The target is the uncharacterized protein YDL144C from Saccharomyces cerevisiae.

Target sequence: MSRILVIGAGGVGVITALSLWLKKESDVSLVVRSDYDRVLKHGYTIESCDYGRLEGWRPHHIYSSVEDAASAADNQGYNYIVVTTKNIIDGPVNSRVSNIIRPVLEKNKELHGPQLTTHILLVQNGIDIEKEIWAEFPREQYRYTVLSGIQLIGSTKIGSGHISQVGQDHLSCGAFDPQDAAAIQAANDFVRMYSNEGQNFVEFDPRVRYSRWKKLLYNAAINTSTALVGLDVPRCLEFGVNKKSTEIEVFHPAMREIIAIAASEGIIIEEEFITMFTEITRKKVFKPSMCVDCEKGQLMELEVILGNPIRIAKRNGVATPTLSILYNLLVLVQAKLKERKGLLKFDEKTATLVDE

Starting nanobody sequence: EVQLVESGGGLVKPGGSLRLSCAASGRPFSSYAAAWFRQAPGKEREFVSAISSGGSTTYADSVKGRFTISRDNAKNSLYLQMNSLRAEDTAVYYCAAKYSLTYHYGQYDYWGQGTLVTVSS

Predicted starting complex, target first:
Amino acid sequence: MSRILVIGAGGVGVITALSLWLKKESDVSLVVRSDYDRVLKHGYTIESCDYGRLEGWRPHHIYSSVEDAASAADNQGYNYIVVTTKNIIDGPVNSRVSNIIRPVLEKNKELHGPQLTTHILLVQNGIDIEKEIWAEFPREQYRYTVLSGIQLIGSTKIGSGHISQVGQDHLSCGAFDPQDAAAIQAANDFVRMYSNEGQNFVEFDPRVRYSRWKKLLYNAAINTSTALVGLDVPRCLEFGVNKKSTEIEVFHPAMREIIAIAASEGIIIEEEFITMFTEITRKKVFKPSMCVDCEKGQLMELEVILGNPIRIAKRNGVATPTLSILYNLLVLVQAKLKERKGLLKFDEKTATLVDE
Amino acid sequence: EVQLVESGGGLVKPGGSLRLSCAASGRPFSSYAAAWFRQAPGKEREFVSAISSGGSTTYADSVKGRFTISRDNAKNSLYLQMNSLRAEDTAVYYCAAKYSLTYHYGQYDYWGQGTLVTVSS
Repeated sequence: MSRILVIGAGGVGVITALSLWLKKESDVSLVVRSDYDRVLKHGYTIESCDYGRLEGWRPHHIYSSVEDAASAADNQGYNYIVVTTKNIIDGPVNSRVSNIIRPVLEKNKELHGPQLTTHILLVQNGIDIEKEIWAEFPREQYRYTVLSGIQLIGSTKIGSGHISQVGQDHLSCGAFDPQDAAAIQAANDFVRMYSNEGQNFVEFDPRVRYSRWKKLLYNAAINTSTALVGLDVPRCLEFGVNKKSTEIEVFHPAMREIIAIAASEGIIIEEEFITMFTEITRKKVFKPSMCVDCEKGQLMELEVILGNPIRIAKRNGVATPTLSILYNLLVLVQAKLKERKGLLKFDEKTATLVDE
Repeated sequence: EVQLVESGGGLVKPGGSLRLSCAASGRPFSSYAAAWFRQAPGKEREFVSAISSGGSTTYADSVKGRFTISRDNAKNSLYLQMNSLRAEDTAVYYCAAKYSLTYHYGQYDYWGQGTLVTVSS
């Protein structure tokens, strides 16, 4: 029976833990930070379009921190670490994925040495998100695989211990290194452990980089634009000049730039997906995740969605006029959010940024 | 491994046309995504166009509508038809290839030595 640690207790993380728990093939642990005491006493209330209404639900184990999960007296080592936190690489250093997972990797190594391979599943948006893991954990010292989870789900924490899922759970899981047989096997095993007989949709993804670049068409064009203006997708499309300018002058050019960047890296995405991604939420009155994060006063996944592709574009000589405008305006929005959180200070007397 | 050799460069007047070729040898070219890059004097190398192993194409905005990438897998060859050439198209053009089953990091794995295109009155 696989021992699984889910890190992040937002809407995605709790539903991930629930799906694994319902399958009854895994020992499921969840890190629950601010809500720990509430969930310990009362469990979760979950309203799920896939899994129904649950009250008082907990996974097999809950912890108030990753450090506590790693140091638990009965910890026999985790086979999987599932990271569902937002990846804010321009945020606080302690929020870096490598720093978050390090206590578990160190404990697994202490308990089992080379006998346990740790499967790190990144259920996060963006591209190049796995590079930090490769850089921070040398293969000479650690036994691990890195897996990609692309989850399309409408799941939100609506209160302390309360989760609302209104969008069906779709998960695509694969290996970042398509030549790593252990990673491929671990991804297929996770698909089996997560699948709940038609209540959700989960599949093995043999082409992780292609899938992430393809999803980036939506994230880099639509998530970003809606976050900038605070509007749902239908309003962005209907409020455009002649009901056309948003898609013709903003969404489509941004998506074409992403396609060109991906192609400069050898990943060829079909132009038909420009129309497909423009249309899939045209009639759905809801705000994409980056827009929601911004409205909640939370930092955005700006660098993994826009920053990383723009840096690749500069290296490969791909022009990105539309993405660069979106990025630079959202950098200002991100700075505003950081200022409100006390992570950035502006000296109004000198009209300058305070260093440090 | 694959080896790539470009040909077809030369001097051409603005508004003219050229067709570049890239001959591949070694492993079957049909297993590779292929691309053209260019580097003008004093500038960084830039992406021009790519074609997948299955024939899907992508173009940089600066060349879209003027350049056409194609491949002939039976001849292990990649082509770039360049029409309506401008002075700004003057550069050394490089052929590049990436094994299509490798969706890992980074860039095209194999590169040619380049062929010079000069667009001048």

Every structure and outcome here is predicted, and none comes from measurement.

How does the candidate with Thr58Tyr in CDR2 and Tyr105Trp in CDR3 (numbered sequentially along the nanobody) stack up against the start?

Roughly level, with equally poor predicted binding. Neither settles into a reliable pose, so there are no contacts to interpret, and the start remains the running best.

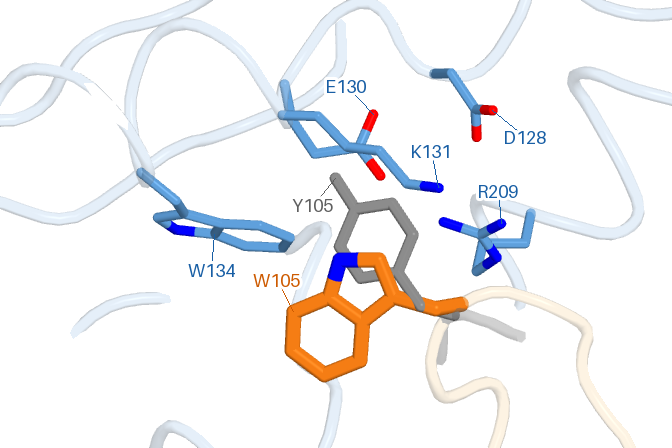
Tyr105Trp is shown with the old side chain in gray, the new in orange, and target residues including Glu130, Lys131 and Trp134 in blue. Here and below, any dashes link polar atoms that lie close in one sampled model; some don't hold up in repeat predictions, and the text doesn't count them.

Would a candidate with Tyr105Trp and Gln107Glu bind more weakly than the running best, or more strongly?

Probably neither, according to the prediction. With a larger ring and an added negative charge in CDR3, the nanobody still has no definite site.

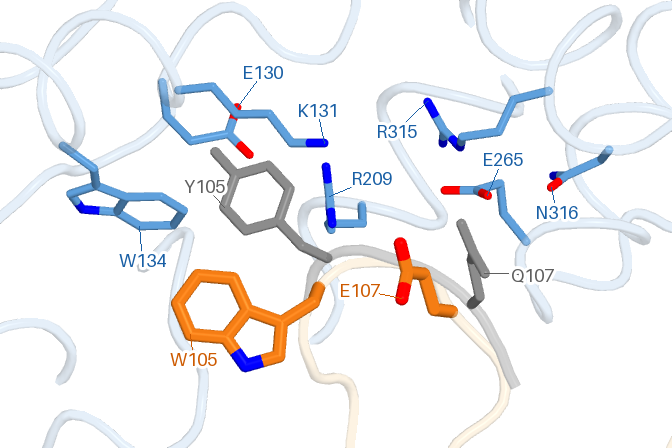
Tyr105Trp and Gln107Glu are shown with target Glu130, Trp134, Arg209 and Arg315.

What consequence do Ser100Pro, His104Asn and Tyr105Trp have for binding?

None is predicted. Proline can stiffen a loop, but this version of CDR3 leaves the placement uncertain too.

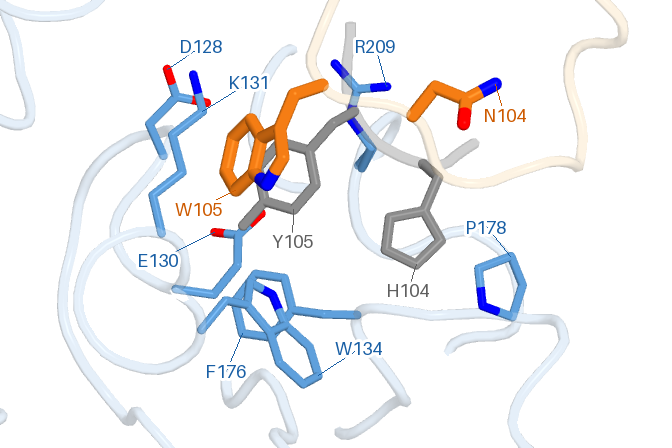
Tyr105Trp and His104Asn appear with target Glu130, Trp134, Phe176 and Pro178.

Should I expect Arg27Phe, Leu101Lys and Tyr105Trp to boost binding?

No, expect no change. Removing a positive charge from CDR1 and adding one to CDR3 yields no convincing complex.

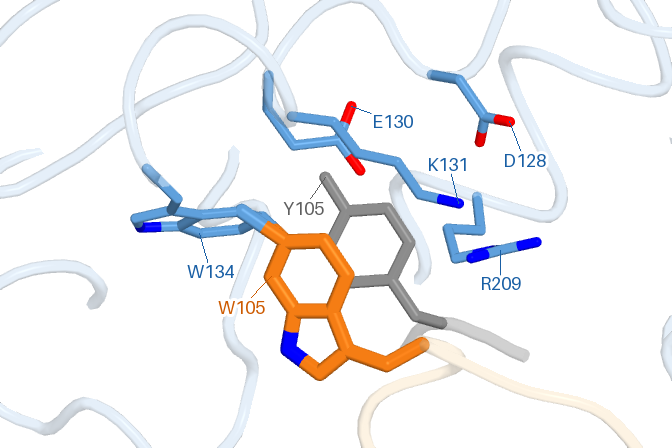
Tyr105Trp is drawn with target Asp128, Glu130, Lys131 and Trp134.

What is the binding consequence of Ala50Thr, Thr58Ile and Tyr105Trp?

None, as modelled. With both CDR2 substitutions, the pose remains unresolved, and nothing is carried forward.

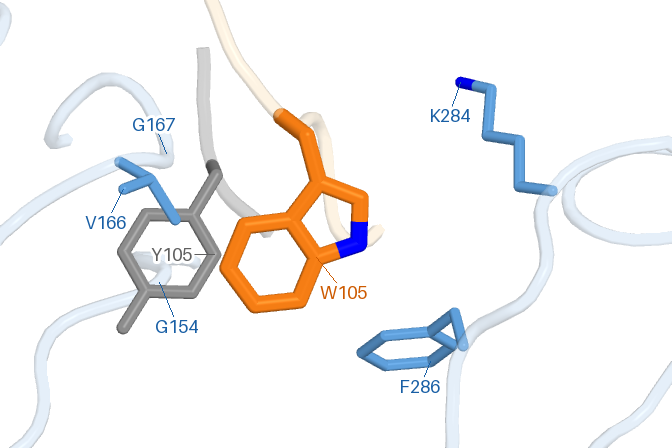
Tyr105Trp appears with target Val166, Lys284 and Phe286, the old binder laid onto the new pose.

Is binding worse or better with Ser56Arg, Thr58Val and Tyr105Trp?

Better, by prediction, and this candidate becomes the running best. A credible pose emerges, in which binder Arg56 lies against target Glu270 and forms a salt bridge with Glu272. Binder Val58, with a methyl where threonine had a hydroxyl, sits on the target's nonpolar Ile259, Ala260, Ala263 and Ile268.

Binder Trp105 makes no consistent contact, which suggests that the CDR2 pair matters, though neither substitution is isolated. A nonpolar residue at 58 seems insufficient, since the earlier isoleucine candidate made no headway.

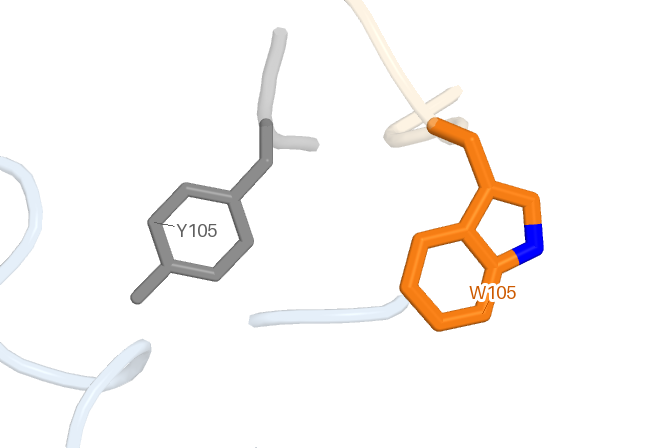
Tyr105Trp is shown with the old binder laid onto the new pose and no target residue near enough to draw.

How does the Gly106His candidate stack up against the running best?

Behind it in predicted binding, so glycine stays. Binder Gly106, in CDR3, only grazes target Arg209, yet with histidine the whole pose becomes uncertain. The loop may need glycine's small size or backbone freedom.

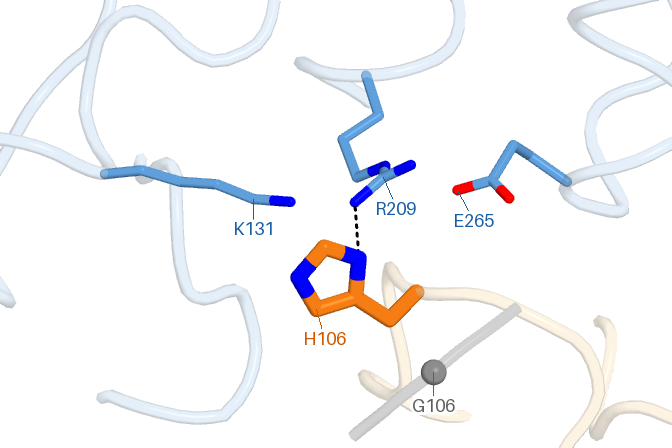
Gly106His appears with target Lys131, Arg209 and Glu265, the old binder laid onto the new pose.

Would a candidate with Arg56Ser, Val58Thr and Leu101Pro bind more weakly or more strongly?

More weakly, the prediction says, and it is set aside. Reverting CDR2 removes the arginine that pairs with target Glu272 and returns a hydroxyl to the nonpolar patch, and no dependable pose remains. Binder Leu101 only brushes target Pro178, but proline there could distort CDR3, so the blame cannot be divided.

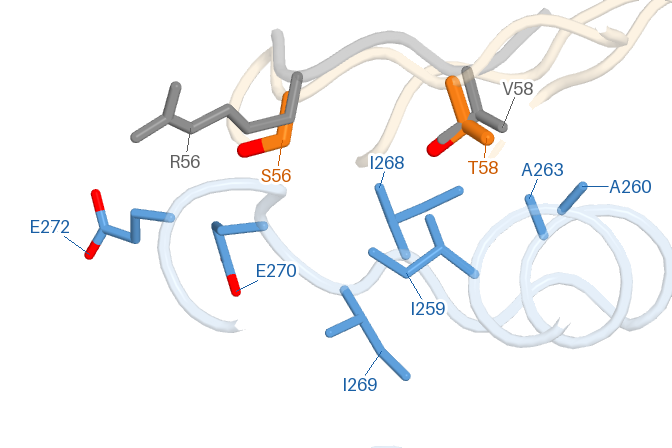
Val58Thr and Arg56Ser are shown with target Ile259, Ala263, Ile268, Glu270 and Glu272.

What does Ala33Asn, in CDR1, do to binding?

Predicted binding is about unchanged, and the running best stands. Alanine hardly reaches target Gly266, whereas asparagine hydrogen-bonds to its backbone and rests on target Ile268.

Shifts elsewhere may offset this. Binder Tyr103 gains a hydrogen bond to target Arg207 but leaves Asp177, binder Arg56 stops packing against target Glu270, and binder Asp61 approaches the like-charged target Glu257.

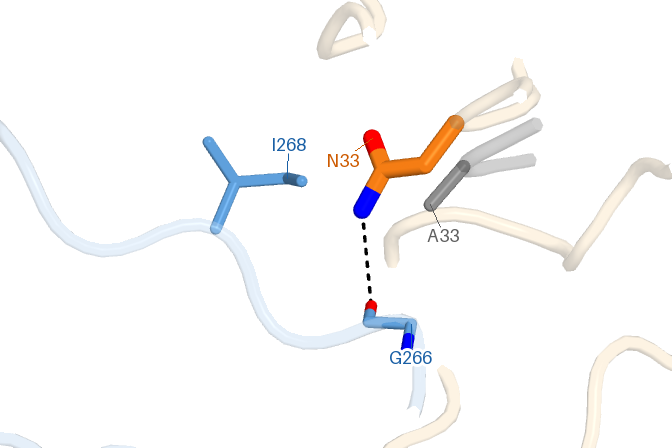
Ala33Asn is drawn with target Gly266 and Ile268.

Should I expect a boost from Arg27Phe, Ala33Val, His104Lys and Tyr108Trp?

Yes, a large one is predicted, and all four enter the running best. Binder Val33 packs against target Gly266 and Ile268, a nonpolar surface that alanine scarcely reached. In CDR3, Trp108 covers target Ser264, Glu265 and Gly266 as tyrosine did, but hydrogen-bonds to the backbone of Ser264 instead of Ala263 and Gly266.

Binder Lys104 skims target Arg209, where histidine had no stable contact, and position 27 makes no lasting contact before or after. Fuller packing at 33 and 108 is a plausible cause, but no substitution can be credited alone.

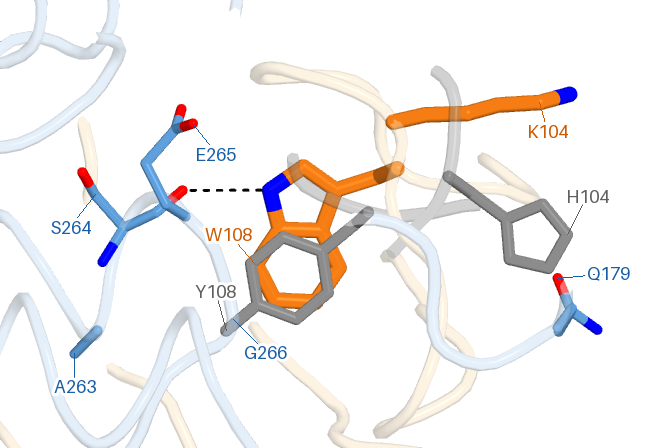
Tyr108Trp and His104Lys appear with target Gln179, Ser264, Glu265 and Gly266.

What verdict describes the effect of Ala60Val and Leu101Lys on binding?

Negligible, as computed, so neither is kept. Framework position 60 has no steady hold on the target with either residue, and binder Lys101 only brushes target Pro178, much as leucine did. Binder Val58 and Tyr103 gain packing against target Ala260 and Pro178 respectively, perhaps offset by binder Lys64 nearing the positive target Arg256.

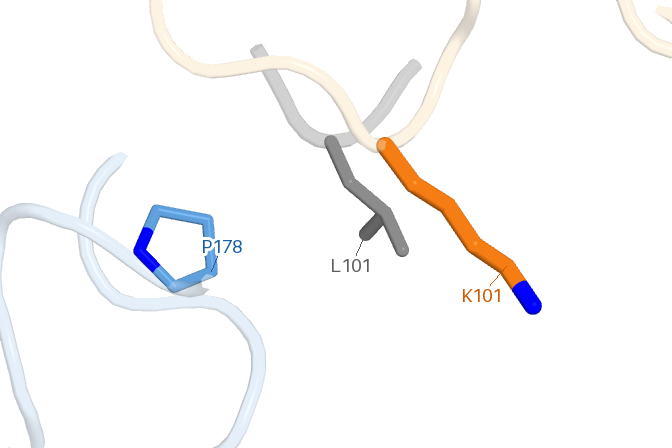
Leu101Lys is shown with target Pro178.

Is binding worse or better with Tyr99Asn, Ser100Pro and Leu101Lys?

Better, as modelled, making this the running best. The substituted CDR3 residues' own contacts do not explain it: 99 loses a faint touch on target Gln179, 100 remains unengaged, and 101 still only skims target Pro178 and Gln179.

However, binder Thr102 now rests on target Gln179, and binder Tyr103 on target Pro178. Together, the substitutions may shape the loop so that these neighbours sit better.

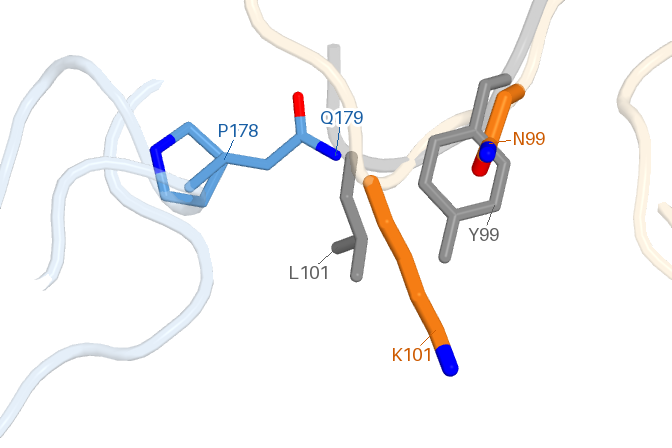
Leu101Lys and Tyr99Asn are drawn with target Pro178 and Gln179.

How does the candidate with Tyr103Arg and Gly106Lys compare with the running best?

Far behind it in predicted binding, and it is dropped. Binder Tyr103 hydrogen-bonds to target Glu130 and Trp134 while nestling against Phe176, Asp177, Pro178 and Arg209. Arginine keeps only target Asp177, and its salt bridge there seems a poor trade for the ring's fit.

Binder Lys106 loses glycine's backbone hydrogen bond to target Glu265, and binder Trp105 loses the bond it by now makes to target Glu130. Either substitution or both could be responsible.

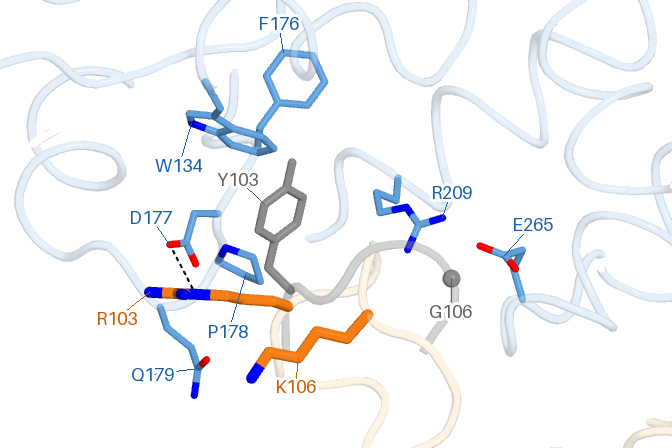
Tyr103Arg and Gly106Lys appear with target Trp134, Asp177, Arg209 and Glu265.

Would a candidate with Ala50Phe, Tyr103Val and Trp105Tyr be a weaker binder or a stronger one?

Much weaker, by prediction, so the running best is unchanged. Binder Val103 still meets target Asp177, Pro178 and Arg209 but, lacking the ring and hydroxyl, loses Phe176 and the hydrogen bonds to Glu130 and Trp134.

Binder Tyr105 keeps tryptophan's partners and adds a hydrogen bond to target Arg209. Binder Phe50 presses on target Ala263, Gly266 and Ile268, a patch alanine hardly reached, but binder Val33 and Ser52 lose their hold on Ile268. Crowding at 50 and the losses at 103 may both contribute.

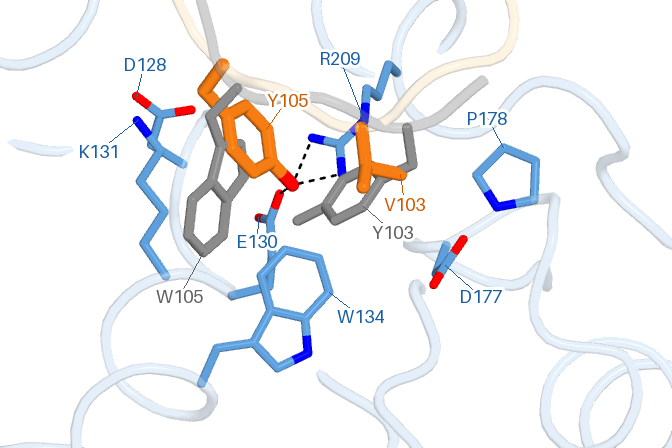
Tyr103Val and Trp105Tyr are shown with target Glu130, Trp134, Asp177, Pro178 and Arg209.

Which design is best overall?

It carries Arg27Phe, Ala33Val, Ser56Arg, Thr58Val, Tyr99Asn, Ser100Pro, Leu101Lys, His104Lys, Tyr105Trp and Tyr108Trp. It is predicted to bind far better than the start, through a confidently modelled interface.

Its sequence: EVQLVESGGGLVKPGGSLRLSCAASGFPFSSYVAAWFRQAPGKEREFVSAISSGGRTVYADSVKGRFTISRDNAKNSLYLQMNSLRAEDTAVYYCAAKNPKTYKWGQWDYWGQGTLVTVSS

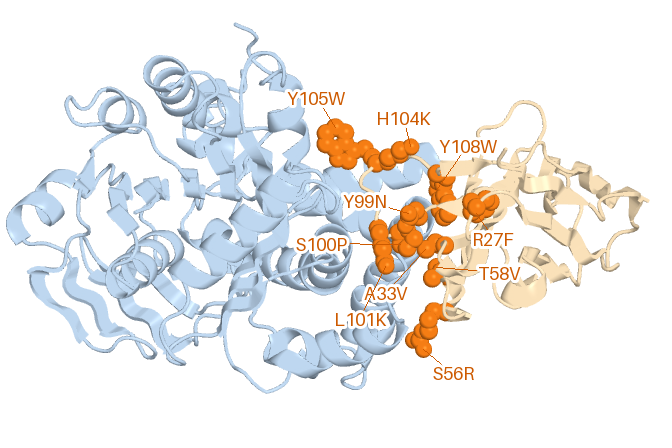
The whole complex is shown with the target pale blue, the binder pale orange, and side chains that differ from the start as orange spheres.

What does this target want from a binder?

The predictions favor compact nonpolar side chains at binder positions 33 and 58, around target Ile268, and arginine at 56, facing target Glu272. They also favor aromatic residues in CDR3: Tyr103 reaching target Glu130 and Trp134, Trp105 against target Lys131 and Trp134, and Trp108 over target Ser264 to Gly266. The framework joins in, with Phe47 on target Ala263, Ser264 and Val318, and Lys64 paired with target Glu271. The gains come in groups, so they support combinations more firmly than single residues.

The predictions argue against a bulky replacement for Gly106 and, less directly, against giving up Tyr103, crowding position 50 or reverting 56 and 58. A new hydrogen bond or salt bridge does not ensure better predicted binding when existing contacts are lost with it.